# Mutating an antibody Fv against an archaeal DNA-binding protein

The target is a DNA-binding protein from unclassified Candidatus Bathyarchaeota, or possibly one domain of it: MVPIANLCRRYLMEKSGRVREEVKWWVEVARKNLERAEASVERGDFEAAVFWSQQTVEFMLKALVLFKGMLPPKTHNLVELYGLVRDLVGDVAEELLSELTPYYSISRYPDIFPGVPVVHRNTALRFLKFSRELFRKACEVMGVEV

The starting binder is an antibody Fv: VH: EVQLVESGGGLVKPGGSLKLSCTASGFTFSSSYMSWVRQTPEKRLEWVAFISPNSGTIYYPDTVKGRFTISRDNAENTLYLQMSSLKSEDTAIYYCARRKKLSFDYWGLGTTLTVSS VL: DIQMTQSPSSLSASLGGRVTITCKASQDIIDILAWYQHKPGKGPRLLIHYADELQPGIPSRFSGSGSGRDYSFSISNLEPEDVATYYCLQSYKGSSFGAGTKLELK

This is the structural model for those sequences.
């Protein structure tokens, strides 16, 4: 016979299981974003590469927020998201998060912003390497296989 | 024009304490990452503290961790470095520096700390 | 801790000449490397960030290159005002300076 306290623990474990499945979904989308960033660099589309690098990091930070049992806020600000999960991932180059944040919009509204920023190859590679490293670290923290 | 003015240096005995200040002008201090960097008598440059705009992220190298505390007052545009348990190897010129694009793009003239018996 | 090995420790060159200084990082720093000029009585001056990007107002005779762990800095058409000590800085994980290179004119 399961005591009432054990029933409360089992309910929390089942809720954690549902949260873990939602975390896996965020991680899956982030993996696809990382693959898109890699492909964009290969074809020389450096603006798309930084866009997908930003999306990789954003989704992984939101996955970490959810893994912590919190609702991911509706923001593209990577520094704000990192602040919510710093205790899980530890030291990350916060200044790179700050520089990457604005690229969430680079390829969304070209007609509204006709001067698309020029992104050099080295900039795209820097953010790709950074996003790949953060992706791997976040998966390790959450115990999610890549 | 960006200006960073350090103050508070002096002569301190080993084991002593000292607080440095840096006043900033010519930029939006409250939005800037800031650091303290020191130059030793051997002319080596060493980073000693890092602080984010809202003080939410603070880093130190192992050589000063636990002994130095960086802080800021955004209303007064002032950066601080509280140093304690000072050692002779802490003798240096201490610079206030602004962070931008993962570099130190503006530095003050420095303030000198001498730790000597 | 990322260690930066800067070479040479000192060098002497003629006016109008060219010099090259190198820095090697103990691990990949993804081009997050800066070069500084430091003269006595002044704060260091940022010349180059992100390995090869020249700061506004810095003459184009200063240049940087490299990737991964290996980085170079060059001054061409040396002028008297280039007499200084030069440092590299990585800022990828913490911040670490090279030991410096003292440049003198012959």
């Amino acid at each position: 016979m399961v005591p009432i306290a054990n029933l409360c623990r089992r309910y929390l474990m089942e809720k954690s299981g549902r949260v873990r499945e939602e975390v896996k979904w965020w991680v899956e989308v982030a993996r696809k974003n990382l693959e898109r960033a890699e492909a964009s660099v290969e074809r020389g589309d450096f603006e798309a590469a930084v866009f997908w690098s930003q999306q990789t990091v954003e989704f992984m930070l939101k996955a970490l927020v959810l893994f912590k049992g919190m609702l991911p806020p509706k923001t593209h600000n990577l520094v704000e998201l990192y602040g919510l999960v710093r205790d899980l991932v530890g030291d990350v180059a916060e200044e790179l998060l700050s520089e990457l944040t604005p690229y969430y919009s680079i390829s969304r509204y070209p007609d509204i912003f006709p001067g698309v920023p020029v992104v050099h190859r080295n900039t795209a590679l820097r953010f790709l390497k950074f996003s790949r490293e953060l992706f791997r670290k976040a998966c390790e923290v959450m115990g999610v296989e890549v | 024009e960006v200006q960073l003015v350090e103050s508070g240096g002096g002569l301190v005995k080993p084991g002593g304490s000292l607080k440095l200040s840096c006043t900033a002008s010519g930029f939006t201090f409250s939005s800037s990452y800031m650091s303290w960097v020191r130059q030793t008598p051997e002319k080596r440059l060493e980073w000693v503290a890092f602080i984010s705009p809202n003080s939410g992220t603070i880093y130190y190298p192992d050589t000063v961790k636990g002994r130095f505390t960086i802080s800021r007052d955004n209303a007064e545009n002032t950066l601080y470095l509280q140093m304690s348990s000072l050692k002779s190897e802490d003798t240096a010129i201490y610079y206030c520096a602004r962070r931008k694009k993962l570099s130190f793009d503006y530095w003050g003239l420095g303030t000198t700390l001498t730790v000597s018996s | 801790d990322i260690q930066m090995t800067q070479s040479p420790s000192s060098l002497s060159a003629s006016l109008g000449g060219r010099v090259t200084i190198t820095c090697k990082a103990s691990q990949d720093i993804i081009d997050i490397l800066a070069w500084y000029q430091h003269k006595p009585g002044k704060g260091p001056r940022l010349l180059i960030h992100y390995a090869d990007e020249l700061q506004p107002g810095i003459p184009s005779r200063f240049s940087g290159s490299g990737s991964g762990r290996d980085y170079s800095f060059s001054i061409s058409n040396l002028e008297p005002e280039d007499v200084a000590t030069y440092y590299c800085l990585q800022s990828y994980k913490g911040s670490s300076f090279g030991a410096g290179t003292k440049l003198e004119l012959k």

The site is mostly helical and rich in charge. The heavy chain meets the target's Arg86, Glu94 and Glu95, while the light chain reaches Glu99, Arg126, Lys129 and Glu133. Both touch the target's hydrophobic Leu96.

All structures and outcomes here are computed predictions, not measurements. Each variant is compared with its parent, the best design so far, and numbering is sequential along each chain.

## Heavy-chain Asn54→Asp + Gly56→Arg

What do two new charges in CDR-H2 do? The variant scores about level with the parent, which is kept. Position 54 has no stable target contact as either residue. Gly56 hydrogen-bonds through its backbone to the target's Arg86, whereas Arg56 only grazes it, suggesting that this bond matters little.

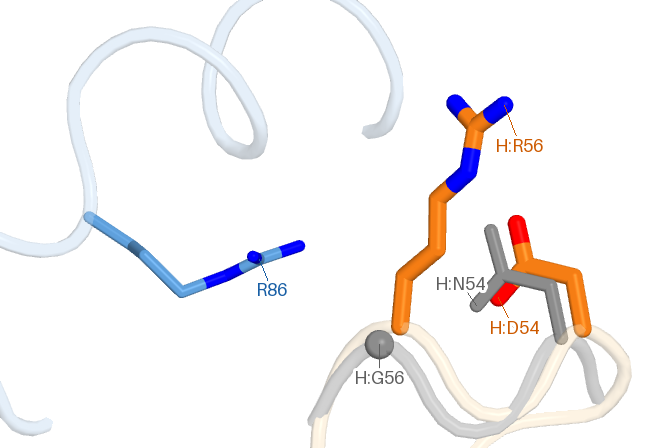
Heavy-chain Asn54→Asp + Gly56→Arg with Arg86, showing old side chains in gray, new ones in orange and the target in blue. Dashes in these pictures mark polar contacts in a single prediction; the discussion ignores those that don't recur across predictions.

## Heavy-chain Tyr59→His + light-chain Ile32→Pro + Tyr50→Gln

How does replacing two tyrosines and an isoleucine fare? It brings a large predicted loss. In the parent, Tyr59 and Tyr50 hydrogen-bond to the target's Tyr82 and Glu99 respectively, and Ile32 rests against its Leu96 and Arg126. The variant cannot be placed reliably on the target. Proline may distort CDR-L1, but the three effects cannot be separated.

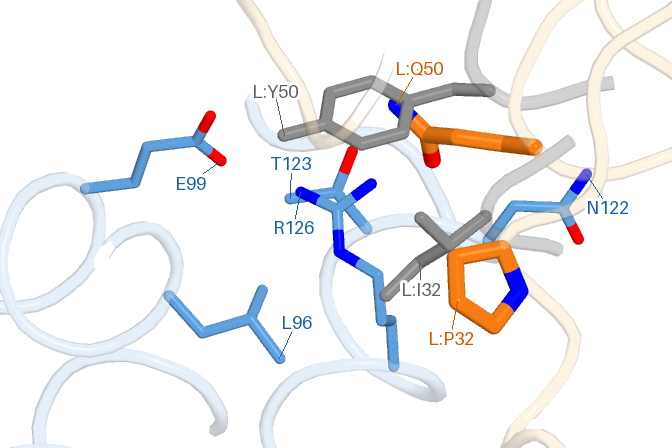
Light-chain Ile32→Pro + Tyr50→Gln near target Leu96, Glu99 and Arg126.

## Light-chain Ile30→Leu + Tyr92→Glu

What about leucine in CDR-L1 and an acid in CDR-L3? This is a much poorer predicted binder. Tyr92 had touched the target's Leu96 and hydrogen-bonded to Glu133, which a glutamate might repel. The antibody shifts, bringing both new residues against target Leu125 and bonding Glu92's backbone to target Arg121. The salt bridge from light-chain Lys93 to Glu133 is among the contacts lost.

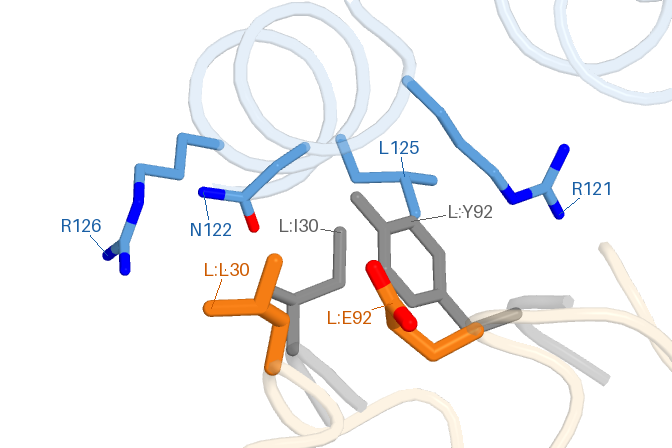
Light-chain Ile30→Leu + Tyr92→Glu with target Arg121, Leu125 and Arg126, the old binder overlaid on the new pose.

## Heavy-chain Phe50→Trp + Leu102→Gln

Does a larger ring help alongside a more polar CDR-H3? The pair scores far below the parent, with no dependable binding geometry. Both original residues lie against the target's Glu95, and Leu102 also meets Leu96. Tryptophan could crowd this spot, though the glutamine may contribute too.

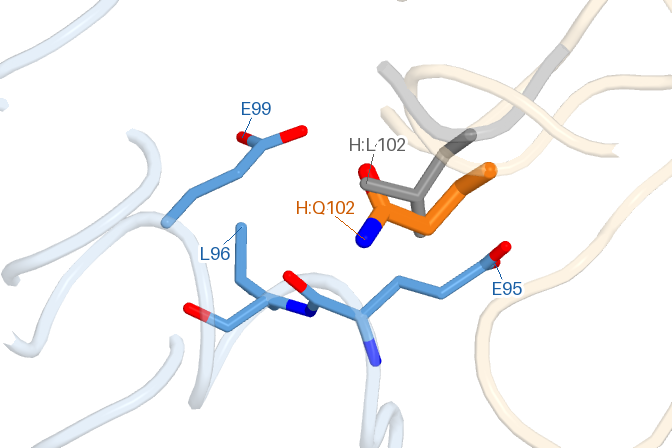
Heavy-chain Leu102→Gln beside target Glu95, Leu96 and Glu99.

## Light-chain Ile32→Leu + Tyr92→Ser

What happens when one side chain is reshaped and another shortened? The combination is computed to be strongly unfavorable, and its placement is uncertain. Ile32 and Tyr92 both cover the target's Leu96 in the parent. Serine keeps a hydroxyl but is probably too short to replace the ring or reach target Glu133.

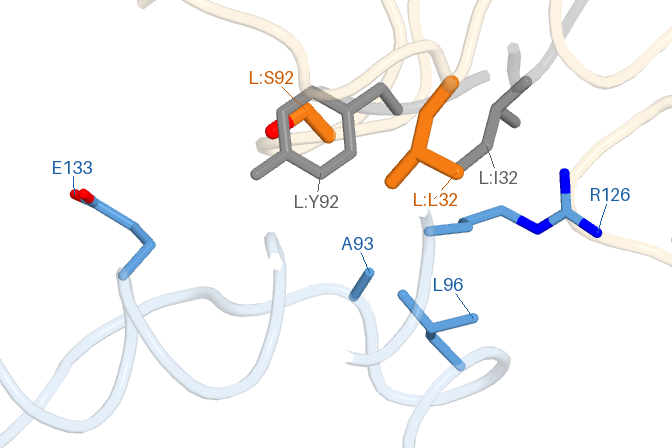
Light-chain Ile32→Leu + Tyr92→Ser with target Ala93, Leu96, Arg126 and Glu133.

## Heavy-chain Tyr33→Trp + Leu102→Tyr

Is more aromatic bulk useful? Here it gives a large predicted loss and no reliable complex. Tyr33 lies across the target's Glu94 and Glu95 and hydrogen-bonds to Glu94. Tryptophan lacks that hydroxyl, and tyrosine at 102 may fit less easily than leucine against target Glu95 and Leu96.

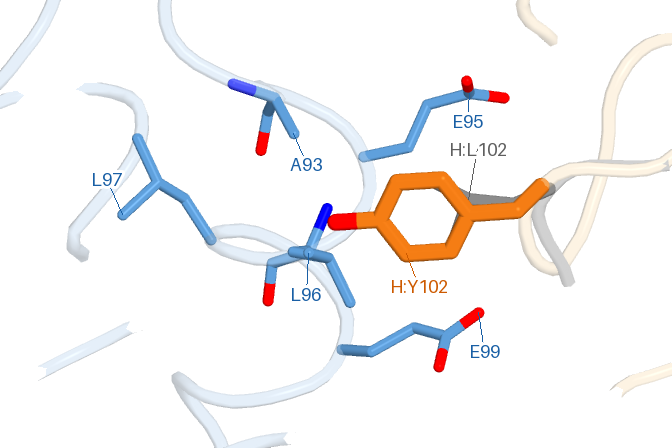
Heavy-chain Leu102→Tyr, overlaid on the parent's pose, near target Glu95, Leu96 and Glu99.

## Heavy-chain Thr57→Asp + Leu102→Ser

How do two short polar residues compare? They score far below the parent, leaving the docking unresolved. Thr57 had hydrogen-bonded to the target's Arg86 and Glu94, so aspartate could put one negative charge beside another. Serine also removes leucine's hydrophobic bulk, but this pair alone cannot show which matters.

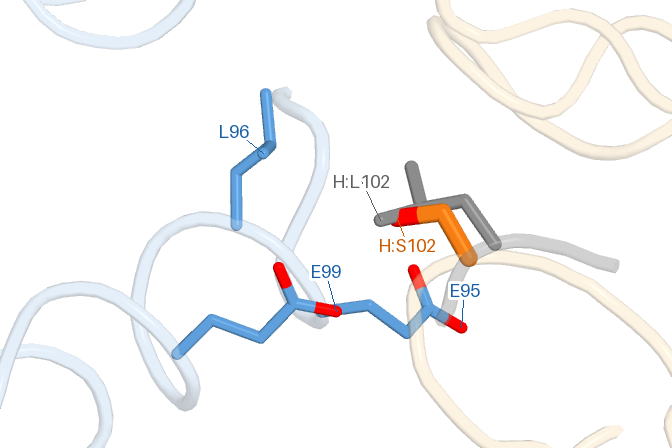
Heavy-chain Leu102→Ser with target Glu95, Leu96 and Glu99.

## Heavy-chain Gly56→Arg + Leu102→Ser + light-chain Ile29→Val

What does the same serine do in different company? This variant is a better predicted binder and becomes the parent, carrying all three mutations forward. Ser102 only brushes the target's Glu95, Leu96 and Glu99. Arg56 lacks glycine's backbone bond to target Arg86, position 29 still makes no stable contact, and light-chain Ile30 loses its packing against target Arg126.

These contacts do not explain the gain. Since Ser102 is tolerated, however, Asp57 becomes the likelier cause of the previous loss.

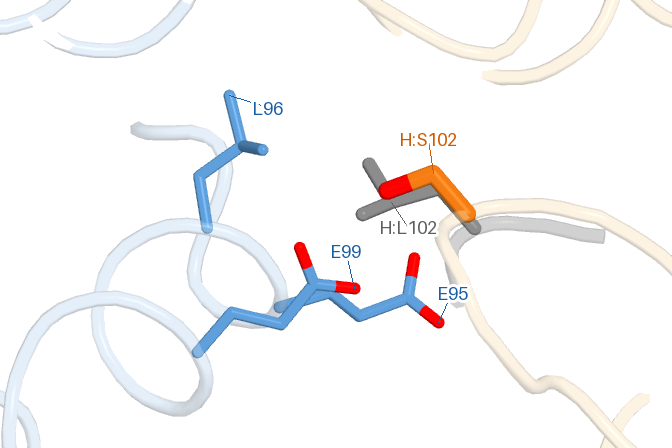
Heavy-chain Leu102→Ser in this variant, beside target Glu95, Leu96 and Glu99.

## Light-chain Ile30→Leu + Tyr50→His

Do an isomer swap and a smaller ring make a difference? They are computed to be unfavorable. Leu30 meets the target's Lys129 and Phe130 just as isoleucine does. His50 still leans on target Arg126 but lacks tyrosine's hydrogen bond to Glu99. That missing bond is a plausible cause, as histidine has the shorter reach.

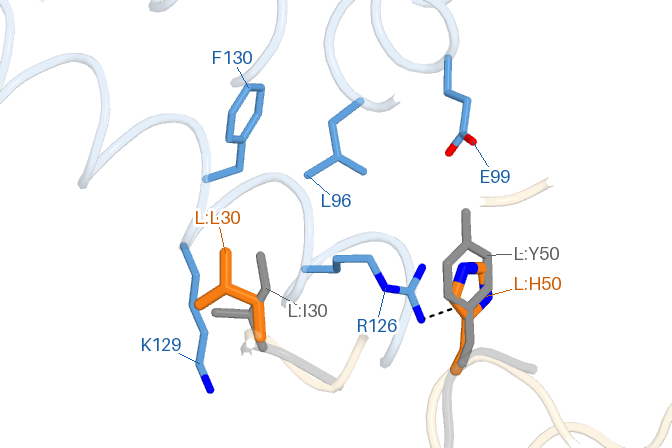
Light-chain Ile30→Leu + Tyr50→His with target Glu99, Arg126, Lys129 and Phe130.

## Heavy-chain Ile58→Lys + light-chain Ile32→Val

What comes of exchanging two isoleucines? The result is a predicted gain, and both mutations join the parent. Ile58 had grazed the target's Arg86, while Lys58 has no lasting contact. Val32 touches target Leu96 and Arg126 more lightly than isoleucine did. Added positive charge might suit the site's acidic residues, but no new contact accounts for the gain.

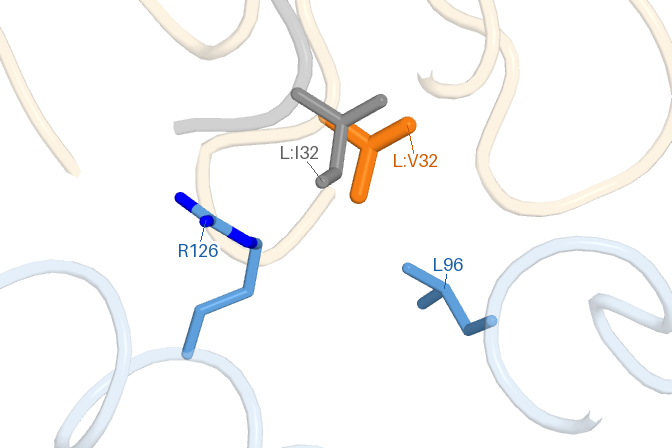
Light-chain Ile32→Val next to target Leu96 and Arg126.

## Heavy-chain Tyr33→Asp + Phe50→Met + Tyr59→Leu

Can three aromatic rings be replaced together? The variant scores far below the parent and has no trustworthy placement. Tyr33 and Phe50 had covered the target's Glu94 and Glu95 between them, while Tyr59 met its Tyr82 and Asp91. Aspartate at 33 would face two glutamates, making repulsion one reasonable explanation.

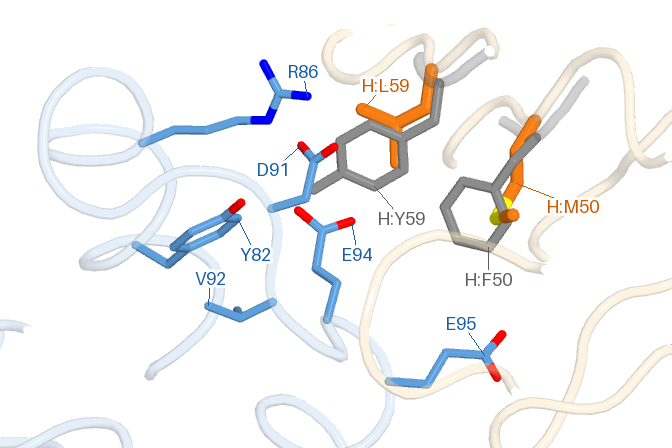
Heavy-chain Phe50→Met + Tyr59→Leu with target Tyr82, Asp91, Glu94 and Glu95.

## Light-chain Val32→Ser + Tyr92→Trp

What if position 32 shrinks while 92 grows? A large predicted loss follows, with no clear binding mode. Val32 makes only light contact, but Tyr92 nestles among the target's Ala93, Leu96, Phe130 and Glu133, hydrogen-bonding to the last. Tryptophan may fit that space poorly, and serine offers Leu96 less hydrophobic surface.

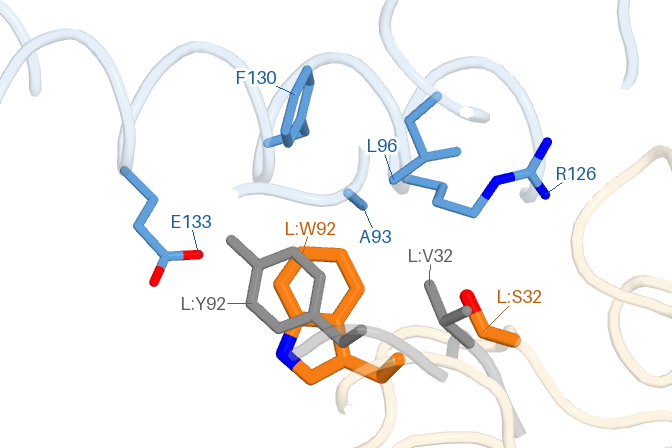
Light-chain Val32→Ser + Tyr92→Trp near target Ala93, Leu96, Phe130 and Glu133.

## Heavy-chain Tyr33→Asn + Ser52→Tyr

Can a tyrosine move from CDR-H1 to CDR-H2? The result is a much poorer predicted binder that cannot be positioned with confidence. Asparagine can donate hydrogen bonds but lacks the ring that spans the target's Glu94 and Glu95. Ser52 only skims Glu94, and a tyrosine there may be too large.

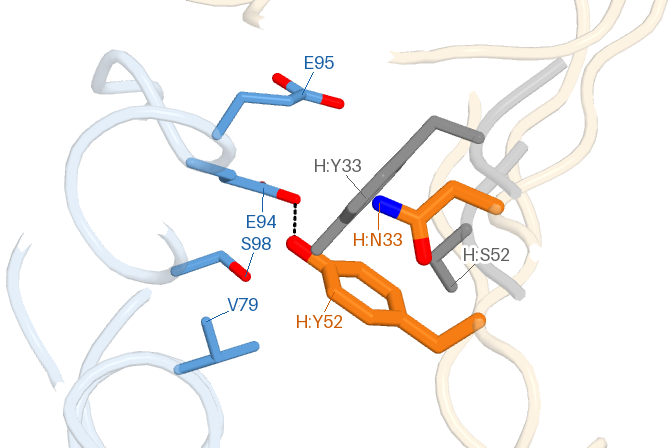
Heavy-chain Tyr33→Asn + Ser52→Tyr with target Val79, Glu94, Glu95 and Ser98.

## Heavy-chain Thr57→Glu + light-chain Lys93→Tyr

How does a more negative binder fare? It is computed to be strongly unfavorable, with no settled pose. Thr57 had hydrogen-bonded to the target's Glu94, and Lys93 had formed a salt bridge with its Glu133. Repulsion from Glu94 would fit both acids tried at 57, although neither is tested alone.

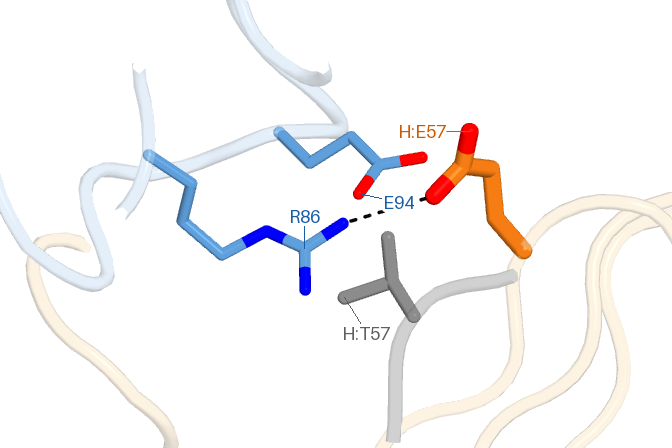
Heavy-chain Thr57→Glu beside target Arg86 and Glu94.

## Heavy-chain Tyr59→Val + light-chain Asp31→Gly

What about trimming a tyrosine and removing an acid? This variant scores above the parent and replaces it. Val59 keeps the contact with the target's Asp91 but gives up the hydrogen bond to Tyr82, which therefore looks dispensable. Position 31 has no stable contact before or after. Reduced negative charge or a more flexible loop could help, but the contacts leave the cause open.

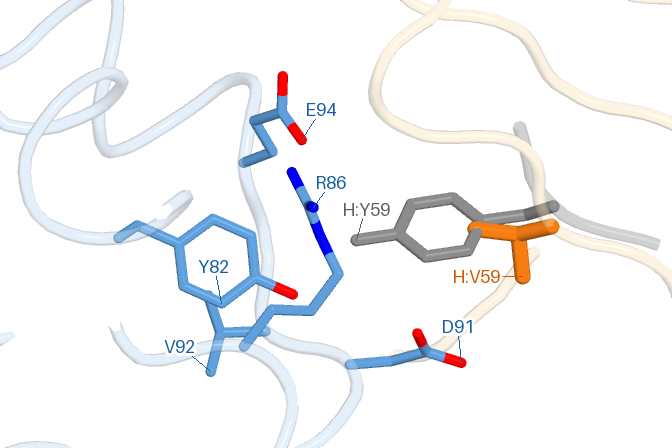
Heavy-chain Tyr59→Val with target Tyr82, Arg86 and Asp91.

## Heavy-chain Tyr33→Leu + Ser102→Pro

Do two nonpolar replacements suit the heavy chain? They produce a large predicted loss and an uncertain complex, so the parent stays. Leucine cannot reproduce Tyr33's hydrogen bond to the target's Glu94. Ser102 makes only faint contacts, but proline could alter the shape of CDR-H3.

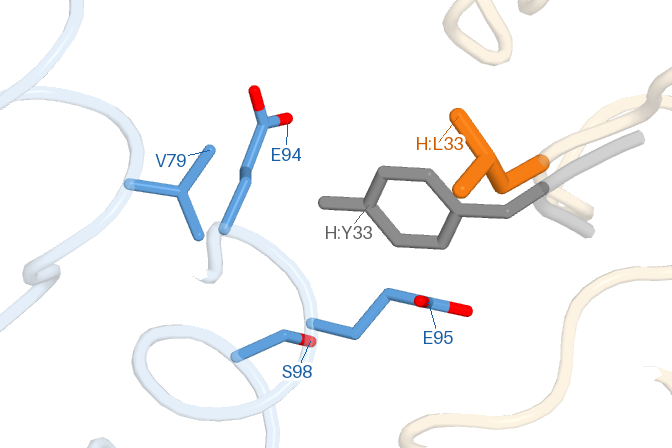
Heavy-chain Tyr33→Leu, overlaid on the parent's pose, near target Val79, Glu94, Glu95 and Ser98.

## The resulting design

The best design overall is: VH: EVQLVESGGGLVKPGGSLKLSCTASGFTFSSSYMSWVRQTPEKRLEWVAFISPNSRTKVYPDTVKGRFTISRDNAENTLYLQMSSLKSEDTAIYYCARRKKSSFDYWGLGTTLTVSS VL: DIQMTQSPSSLSASLGGRVTITCKASQDVIGVLAWYQHKPGKGPRLLIHYADELQPGIPSRFSGSGSGRDYSFSISNLEPEDVATYYCLQSYKGSSFGAGTKLELK

It carries heavy-chain Gly56→Arg + Ile58→Lys + Tyr59→Val + Leu102→Ser and light-chain Ile29→Val + Asp31→Gly + Ile32→Val. It is a far better predicted binder than the starting antibody, with a confidently modelled interface.

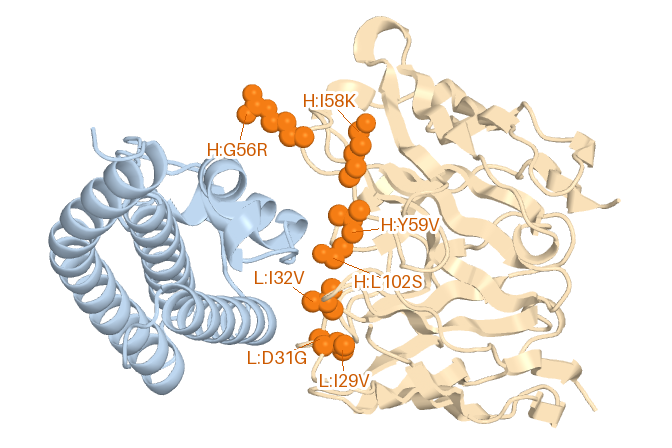
The whole final complex, with the target in pale blue, the binder in pale orange and mutated side chains as orange spheres.

## What this target wants

The predictions favor tyrosines that both pack against the helices and hydrogen-bond to a target glutamate: heavy-chain Tyr33 with Glu94, light-chain Tyr50 with Glu99, and light-chain Tyr92 with Glu133. Every variant replacing one scores below its parent, though always alongside other mutations.

In the final model, heavy-chain Thr57 supplies a small, neutral hydrogen-bonding partner for the target's Arg86 and Glu94, and Arg56's backbone also bonds to Arg86. Target Glu95 takes an aromatic ring and a positive charge from heavy-chain Phe50 and Arg99. Hydrophobic light-chain Ile30 lies against the target's Arg126, Lys129 and Phe130, while light-chain Asp52 hydrogen-bonds to its Asn122.

Smaller residues are accommodated as valine at heavy-chain 59 and light-chain 32, and as serine at heavy-chain 102. Each predicted gain also makes the binder's net charge more positive, a suggestive trend that no variant isolates. The predictions favor keeping the three tyrosines and, more tentatively, avoiding acids at heavy-chain 33 and 57 or light-chain 92, and proline at heavy-chain 102 or light-chain 32.